# Fitting an antibody to the helices of a DUF2007 protein

Our target is a DUF2007 domain-containing protein from Flavobacteriaceae. The site is almost entirely helical, with hydrophobic side chains set among polar and charged ones.

Here is the target: MKDFEKIFEGSSIAAQQIVSILEENNIEPIIKDETESGRLAGFAPKIINNVQVFVHKNELDKGKAIVTSFEQENV

And here is our starting binder, an antibody Fv: VH: QVQLQESGPGLVAPSQSLSITCTVSGFSLNLYGVNWVRQPPGKGLEWLGMISRNGNTGYNSALKSRLSISKDNSKSQVFLKMNSLHTDDTARYYCARLLGLALSYWGQGTTLTVSS VL: DIVLTQSPASLSASVGETVTITCRASGNIGDYLAWYQQKQGKSPQLLVYSAKLLADGVPSRFSGSGSGTQYSLKINSLQPEDFGSYYCQHFRKGRFTFGGGTKLEIK

Folding the sequences together gives this model.
């Protein structure tokens, strides 16, 4: 986590699509999902749209370009 | 291996309609938008329009009244339709995948000739 | 709409030379600029995106630079396979714009 930067925060569906694109482009992301963490700890079943995607600093420029392209397709 | 391949009629008469299919492989249309670009003989590239991963479309404003782009994600196909063809629509037609606000992969293109 | 103006329209150069092609935008495009190479009879291929980032597999003799409204593609030590046409491109809010192209020919 120390050398990783957040490039996306949003719904689990959008985050999974971004993760799939990153992996197809040889970027291994780290995912933080507060919904899954709360579910495993036995908290409320409410699905929240707060999934965070991180990439290593060496991949940051490419990762940001991917996320920017993904978000701009939401015309 | 990412690939795009265009397939179209080759020769069409003026005033008729064009239908070109882009068949893709090595990626999902659920994840990437696809763009259509044409190139008249000896001339530059002209963007025609796009369809986003979510099915939203955008078109070149000069051509918008004649264009329609659609897709079938399960068949890995994107469709370009153009009505009311003129001889000026003679060109090589490409489909290309969007990533990073750029067209990362292109098909080989298909030539359309509009002639009587 | 953004207009992209490439210069020169054509250029003759020898193998081993260094060349620079420019792309001027009619307004600030925020580094949302790409460069393509098209060899005679072939499809365009992406070289550079986000003004400066090389696409996968593109040799390091290619480089993109610029900001705001002024962008350049530099090709160091030209190789025989580098001759062809070059296009800049901008994409914003579902609208693509291409430059008019630069034809790079062998001297």
């Amino acid at each position: 986590m120390k050398d990783f930067e957040k490039i996306f925060e949003g719904s689990s569906i959008a985050a999974q699509q971004i993760v799939s694109i990153l992996e197809e482009n040889n970027i291994e992301p780290i995912i933080k999902d507060e919904t899954e963490s709360g579910r495993l700890a036995g908290f409320a079943p409410k699905i929240i749209n707060n999934v965070q995607v991180f990439v290593h600093k060496n991949e940051l420029d490419k990762g940001k370009a991917i996320v920017t392209s993904f978000e701009q397709e939401n015309v | 291996q990412v690939q795009l391949q265009e397939s179209g009629p080759g020769l069409v008469a003026p005033s008729q309609s064009l239908s070109i299919t882009c068949t893709v492989s090595g990626f999902s249309l659920n994840l990437y938008g696809v763009n259509w670009v044409r190139q008249p003989p000896g001339k530059g590239l002209e963007w025609l329009g796009m369809i986003s991963r979510n099915g939203n479309t955008g078109y070149n404003s000069a051509l918008k009244s004649r264009l329609s782009i659609s897709k079938d994600n399960s068949k890995s196909q994107v469709f370009l339709k153009m009505n009311s063809l003129h001889t000026d629509d003679t060109a090589r037609y490409y489909c290309a995948r969007l990533l990073g606000l750029a067209l990362s992969y292109w098909g080989q293109g298909t030539t359309l000739t509009v002639s009587s | 709409d953004i207009v992209l103006t490439q210069s020169p329209a054509s250029l003759s150069a020898s193998v081993g030379e260094t060349v620079t092609i420019t792309c001027r935008a009619s307004g600030n495009i925020g580094d949302y600029l790409a460069w393509y190479q098209q060899k005679q009879g072939k499809s365009p291929q992406l070289l550079v995106y986000s003004a400066k980032l090389l696409a996968d597999g593109v040799p390091s003799r290619f480089s993109g630079s610029g900001s705001g409204t002024q962008y350049s593609l530099k090709i160091n030590s030209l190789q025989p396979e580098d001759f062809g046409s070059y296009y800049c491109q901008h994409f914003r809010k579902g609208r693509f714009t291409f430059g008019g192209g630069t034809k790079l020919e062998i001297k």

Every verdict on binding, like every structure, comes from computation rather than experiment. H: and L: mark the binder's heavy and light chains, target residues have no prefix, and numbering runs sequentially along each chain. Each step makes one replacement in the parent sequence, meaning the best design so far.

## The first and second CDR loops

We begin with H:N56Y in CDR-H2, where the asparagine only grazes E73 and V75. The predicted effect is about neutral for binding. Tyrosine merely brushes E73 and N74, so its ring apparently finds little to rest on.

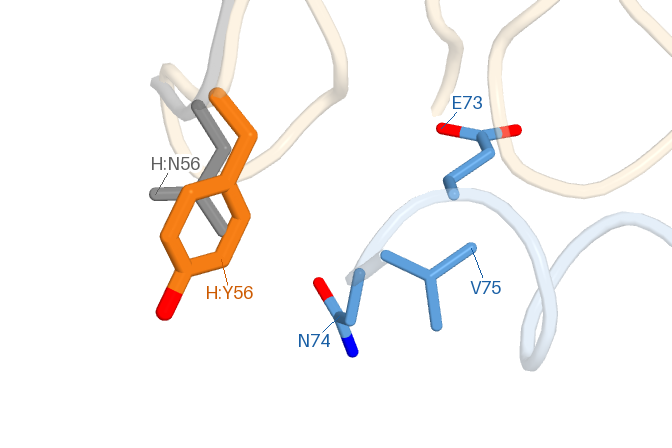
H:N56Y near E73, N74 and V75, with the old side chain gray, the new one orange and target residues blue. Throughout, dashed lines are the polar contacts of just the one model drawn; a bond that most other predictions lack is treated as absent in the text.

Next, L:L53D replaces a CDR-L2 leucine that lies against D61. Carrying it, the modelled complex appears far less stable than with the parent sequence. No reliable binding geometry emerges, plausibly because two negative charges would now meet.

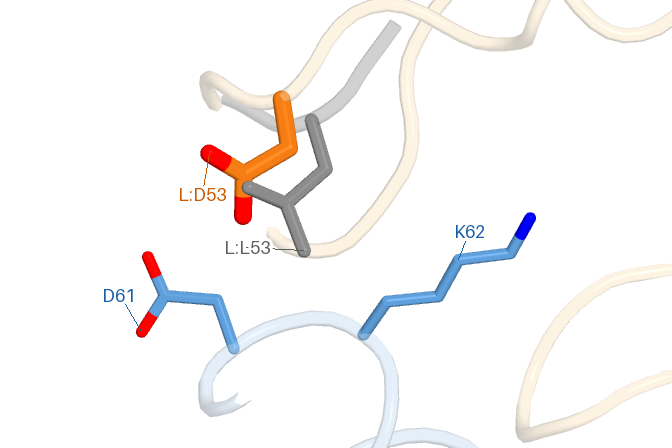
L:L53D, laid onto the earlier design's pose, with D61 and K62.

In CDR-H1, H:Y32R replaces a tyrosine that rests on I21 and hydrogen-bonds to E24. Once arginine is introduced, the predicted interaction weakens sharply. The binder's placement becomes uncertain. Arginine could in principle pair with glutamate, but it probably cannot cover I21 as the ring does.

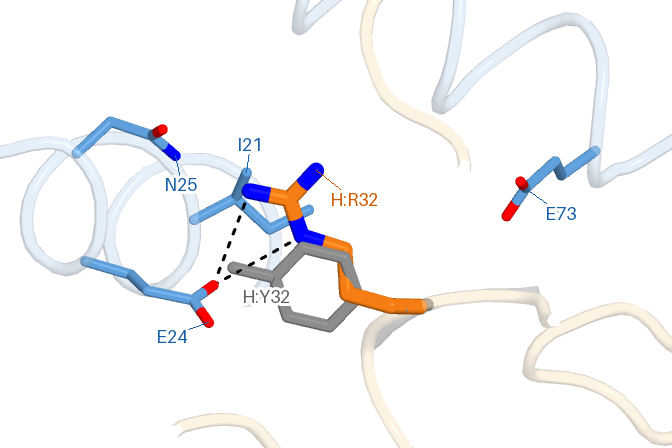
H:Y32R with I21, E24, N25 and E73.

## The heavy-chain loops across the helices

H:L99M changes a CDR-H3 leucine that sits against I66. Placed in the parent sequence, it shifts predicted binding unfavorably. Methionine keeps I66 and also reaches N25, so the contacts alone don't explain this. Perhaps its more flexible chain costs more to hold still.

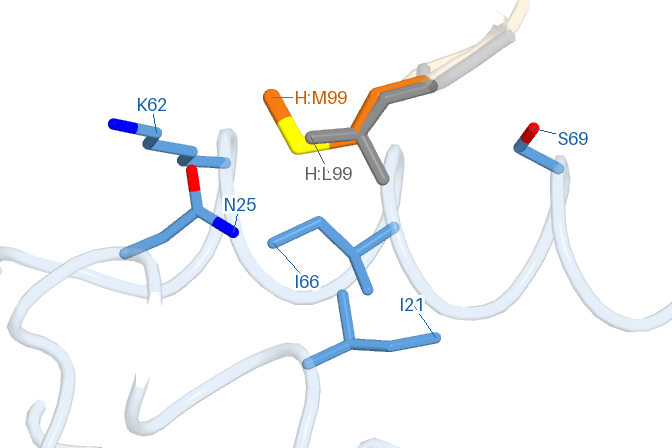
H:L99M among I21, N25, K62, I66 and S69.

Back in CDR-H1, H:L31H replaces the leucine covering Q17 and I21. This binder is expected to bind far less avidly than the parent sequence. We get no trustworthy arrangement to inspect, but a polar imidazole is likely a poor partner for hydrophobic I21.

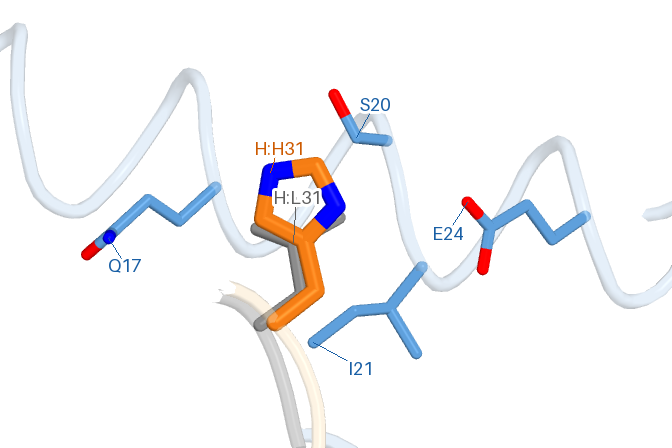
H:L31H beside Q17, S20, I21 and E24.

Now consider H:L101A in CDR-H3. The leucine touches T68, S69 and Q72, and its backbone hydrogen-bonds to S69. The predicted effect is favorable for binding, and this becomes the parent sequence. Alanine keeps only the backbone bond, while L:F91 now settles against Q72. Trimming one side chain may let a neighboring loop fit better.

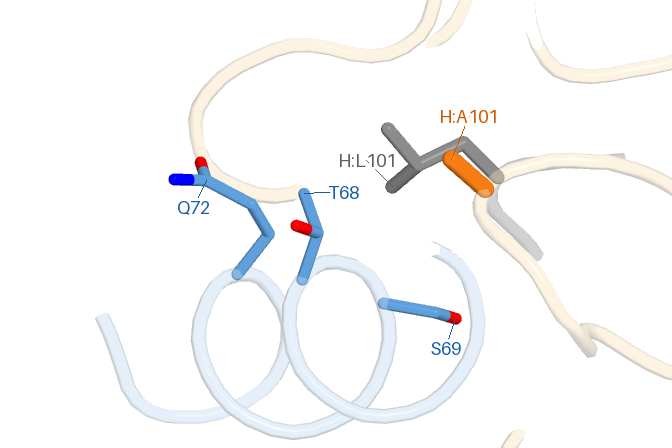
H:L101A with T68, S69 and Q72.

H:G33H adds a side chain in CDR-H1, where glycine's backbone hydrogen-bonds to E73. With histidine, the computed complex appears much less stable. The ring contacts E73 and bonds to its backbone, but H:R53 loses its backbone bond to E73, and H:N54 its bond to N74. The added bulk probably pushes CDR-H2 out of position.

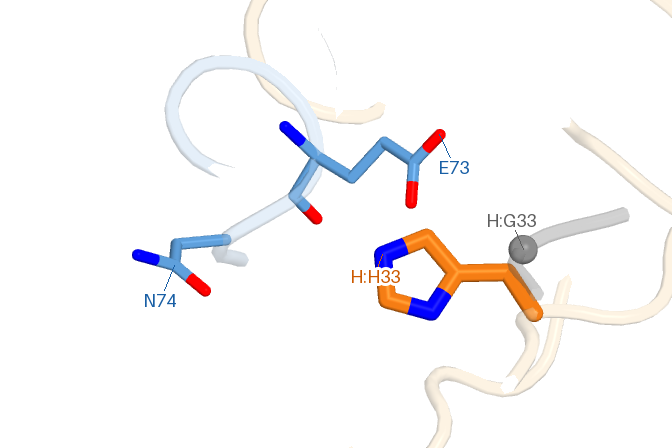
H:G33H next to E73 and N74.

That brings us to H:R53M in CDR-H2. The arginine lies on F70 and hydrogen-bonds to its backbone, makes a salt bridge and a backbone bond with E73, and bonds to N74. Once methionine is in, the predicted interaction persists essentially unaltered, so arginine stays. Methionine retains the F70 packing and the backbone bond to E73. Elsewhere, H:M50 and L:F91 meet E73, and H:N54 bonds to Q17 as H:L31 leaves it. These adjustments may offset the lost polar contacts.

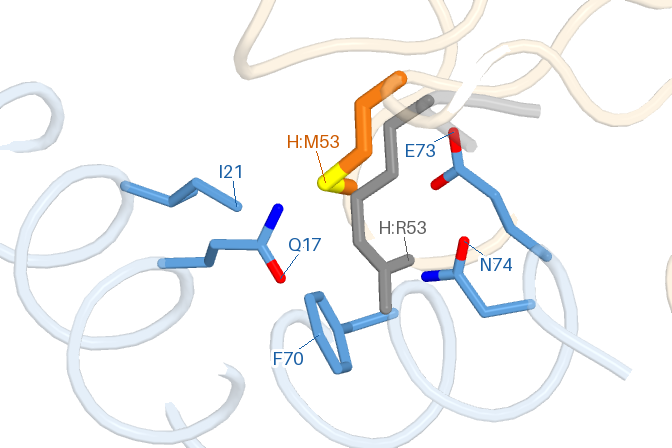
H:R53M with Q17, I21, F70, E73 and N74.

H:R53H replaces that same arginine, with its contacts to F70, E73 and N74. In the parent sequence it shifts predicted binding favorably, and we carry it forward. Histidine lies against both F70 and E73 and hydrogen-bonds to E73 through backbone and side chain, while the H:N30 backbone gains a bond to Q17. A compact ring that both packs and bonds seems to suit this spot better than either long chain, even without the salt bridge.

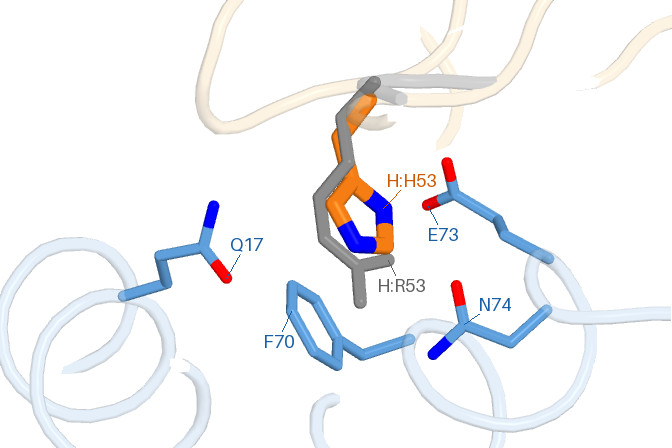
H:R53H with Q17, F70, E73 and N74.

## The third loops and the target's C-terminal helix

In CDR-L3, L:G94D replaces a glycine bonded backbone to backbone with Q72. Predicted affinity roughly holds, and we keep glycine. Aspartate makes no lasting target contact, but H:H53 gains a hydrogen bond to N74, which may compensate.

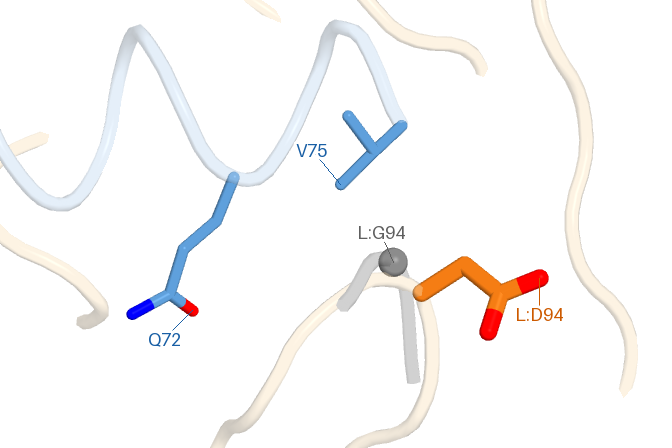
L:G94D near Q72 and V75.

H:G100A adds a methyl group in CDR-H3, where glycine at this stage only skims A65, I66 and S69. This binder is expected to bind more avidly, and it becomes the parent sequence. Alanine nestles against A65 and I66, probably filling a small hydrophobic gap, and it may also stiffen the loop.

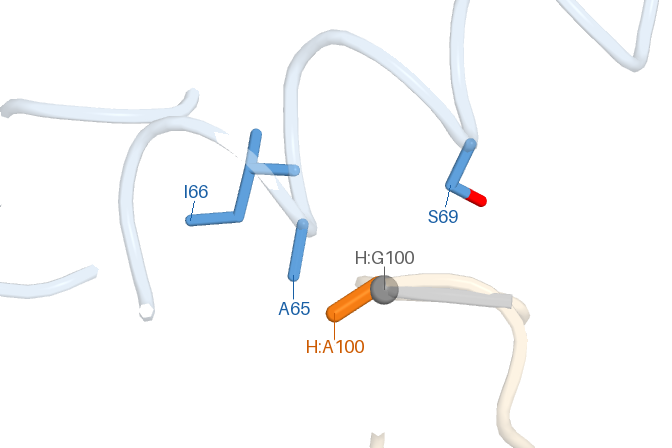
H:G100A with A65, I66 and S69.

The next step, L:R92G, removes a CDR-L3 side chain that hardly reaches Q72. The predicted effect is roughly neutral for binding, so the parent sequence stands. Glycine has the same glancing contact, suggesting that the arginine contributes little.

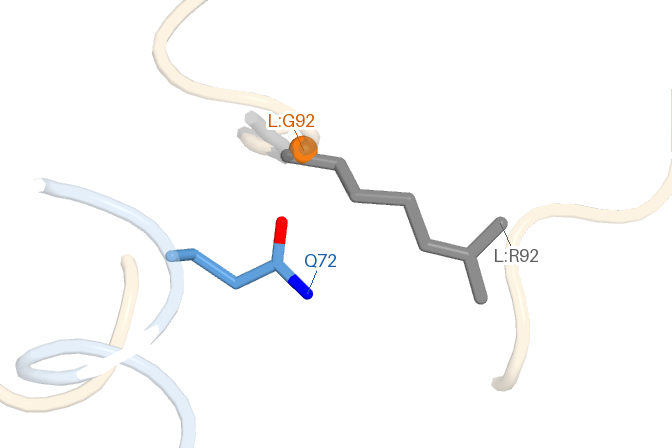
L:R92G beside Q72.

## Around T68 and E73

We return to CDR-H2 for H:N56Q, with the asparagine now brushing E73 and N74. Carrying glutamine, the modelled complex appears about as stable, and asparagine stays. The longer amide grazes V75 too, while the salt bridge from L:D56 to K62 disappears. As with tyrosine, extra reach seems to buy little here.

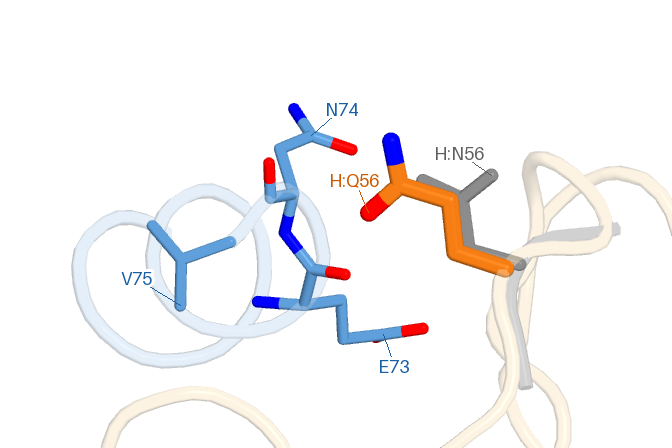
H:N56Q near E73, N74 and V75.

L:Y32L replaces the CDR-L1 tyrosine leaning on T68. With leucine introduced, the predicted interaction persists much as before, and we keep tyrosine. Leucine scarcely reaches T68, so close packing there appears dispensable.

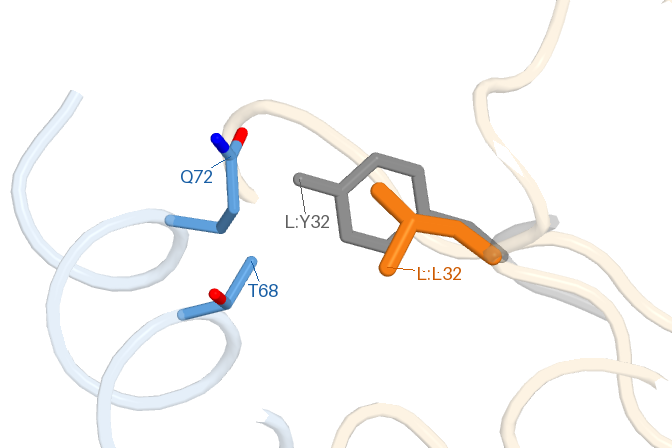
L:Y32L with T68 and Q72.

H:L98P changes a CDR-H3 leucine that presses against E73. As a result, predicted affinity decreases. Proline only grazes E73. Although L:Y32 gains a bond to T68 and L:F91 meets S69, H:L31 leaves I21, and the backbone bonds from H:N30 to Q17 and H:H53 to E73 vanish. Proline's constrained backbone may shift how the whole heavy chain sits.

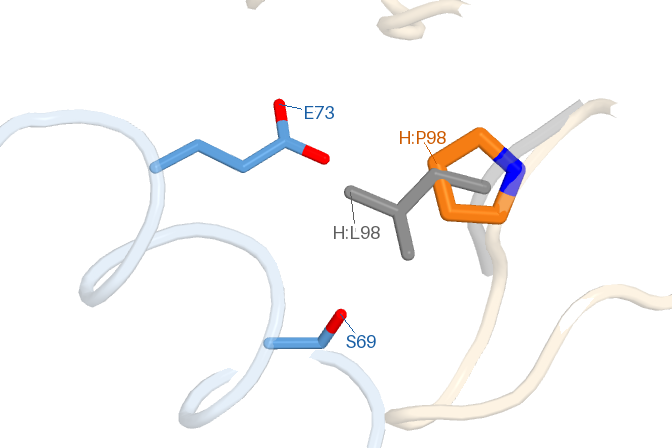
H:L98P with S69 and E73.

## The rim of the interface

H:N30T replaces a CDR-H1 asparagine whose backbone bonds to Q17. It leaves predicted binding about where it was, and is not carried forward. Threonine makes the same bond, which presumably depends little on the side chain.

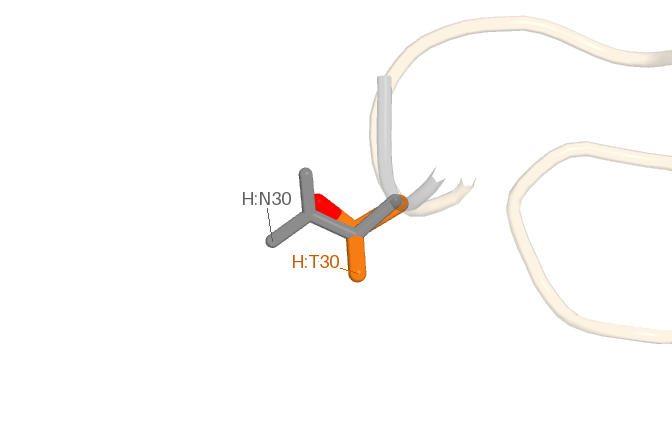
H:N30T, with no target residue close enough to draw.

L:A55E puts a charge in CDR-L2, where alanine has no persistent target contact. Predicted affinity holds, and alanine stays. Glutamate finds no steady partner either, and probably faces solvent.

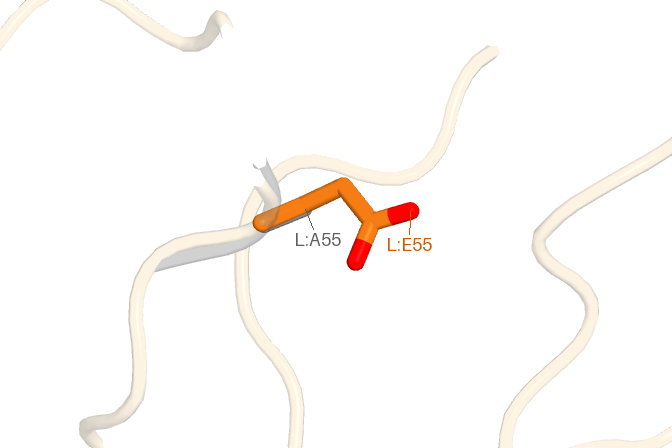
L:A55E, with no target residue in drawing range.

H:S104D replaces a CDR-H3 serine that also lacks a lasting contact. This binder is expected to bind about as avidly as the parent sequence, which we retain. Aspartate likewise stays unengaged, likely too far from the target to matter.

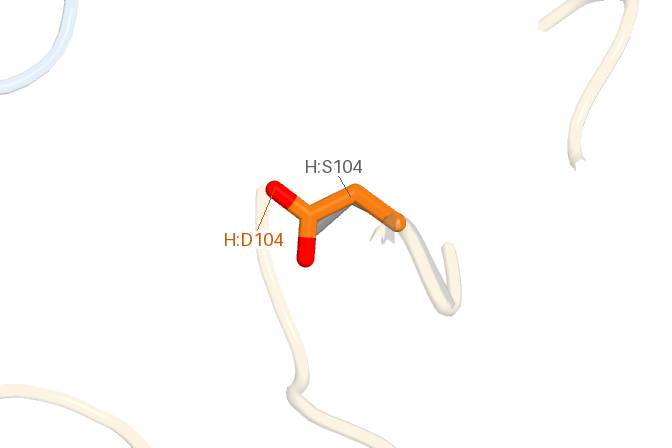
H:S104D, with no target residue near enough to show.

## The interface as a whole

Our best design carries H:R53H, H:G100A and H:L101A. Its interface is confidently modelled, and it is predicted to bind far better than the start.

Here is its sequence: VH: QVQLQESGPGLVAPSQSLSITCTVSGFSLNLYGVNWVRQPPGKGLEWLGMISHNGNTGYNSALKSRLSISKDNSKSQVFLKMNSLHTDDTARYYCARLLAAALSYWGQGTTLTVSS VL: DIVLTQSPASLSASVGETVTITCRASGNIGDYLAWYQQKQGKSPQLLVYSAKLLADGVPSRFSGSGSGTQYSLKINSLQPEDFGSYYCQHFRKGRFTFGGGTKLEIK

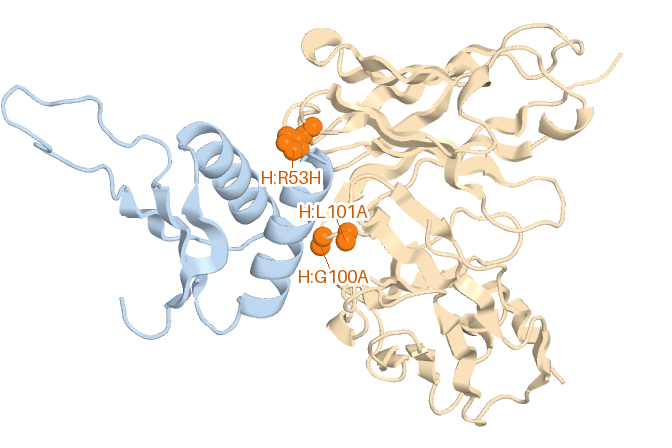
The final complex, with the target pale blue, the binder pale orange and side chains that differ from the start as orange spheres.

So what does this target want? The predictions favor hydrophobic cover for I21, from leucine at H:31 and tyrosine at H:32, which also hydrogen-bonds to E24 and N25. At F70 and E73, they favor a compact, hydrogen-bonding histidine at H:53, with H:N54 bonding to N74. In CDR-H3, they favor leucines at H:98 and H:99 followed by two alanines, one against A65 and I66, the other offering its backbone to S69. On the light chain, they favor keeping leucine at L:53 against D61.

They argue against an acid facing D61, charged or polar substitutes over I21, bulk at H:33, proline at H:98 and methionine at H:99. The replacements tried at the rim change little, and the predicted gains come from adjusting side-chain size and shape where the heavy chain meets the target's C-terminal helix.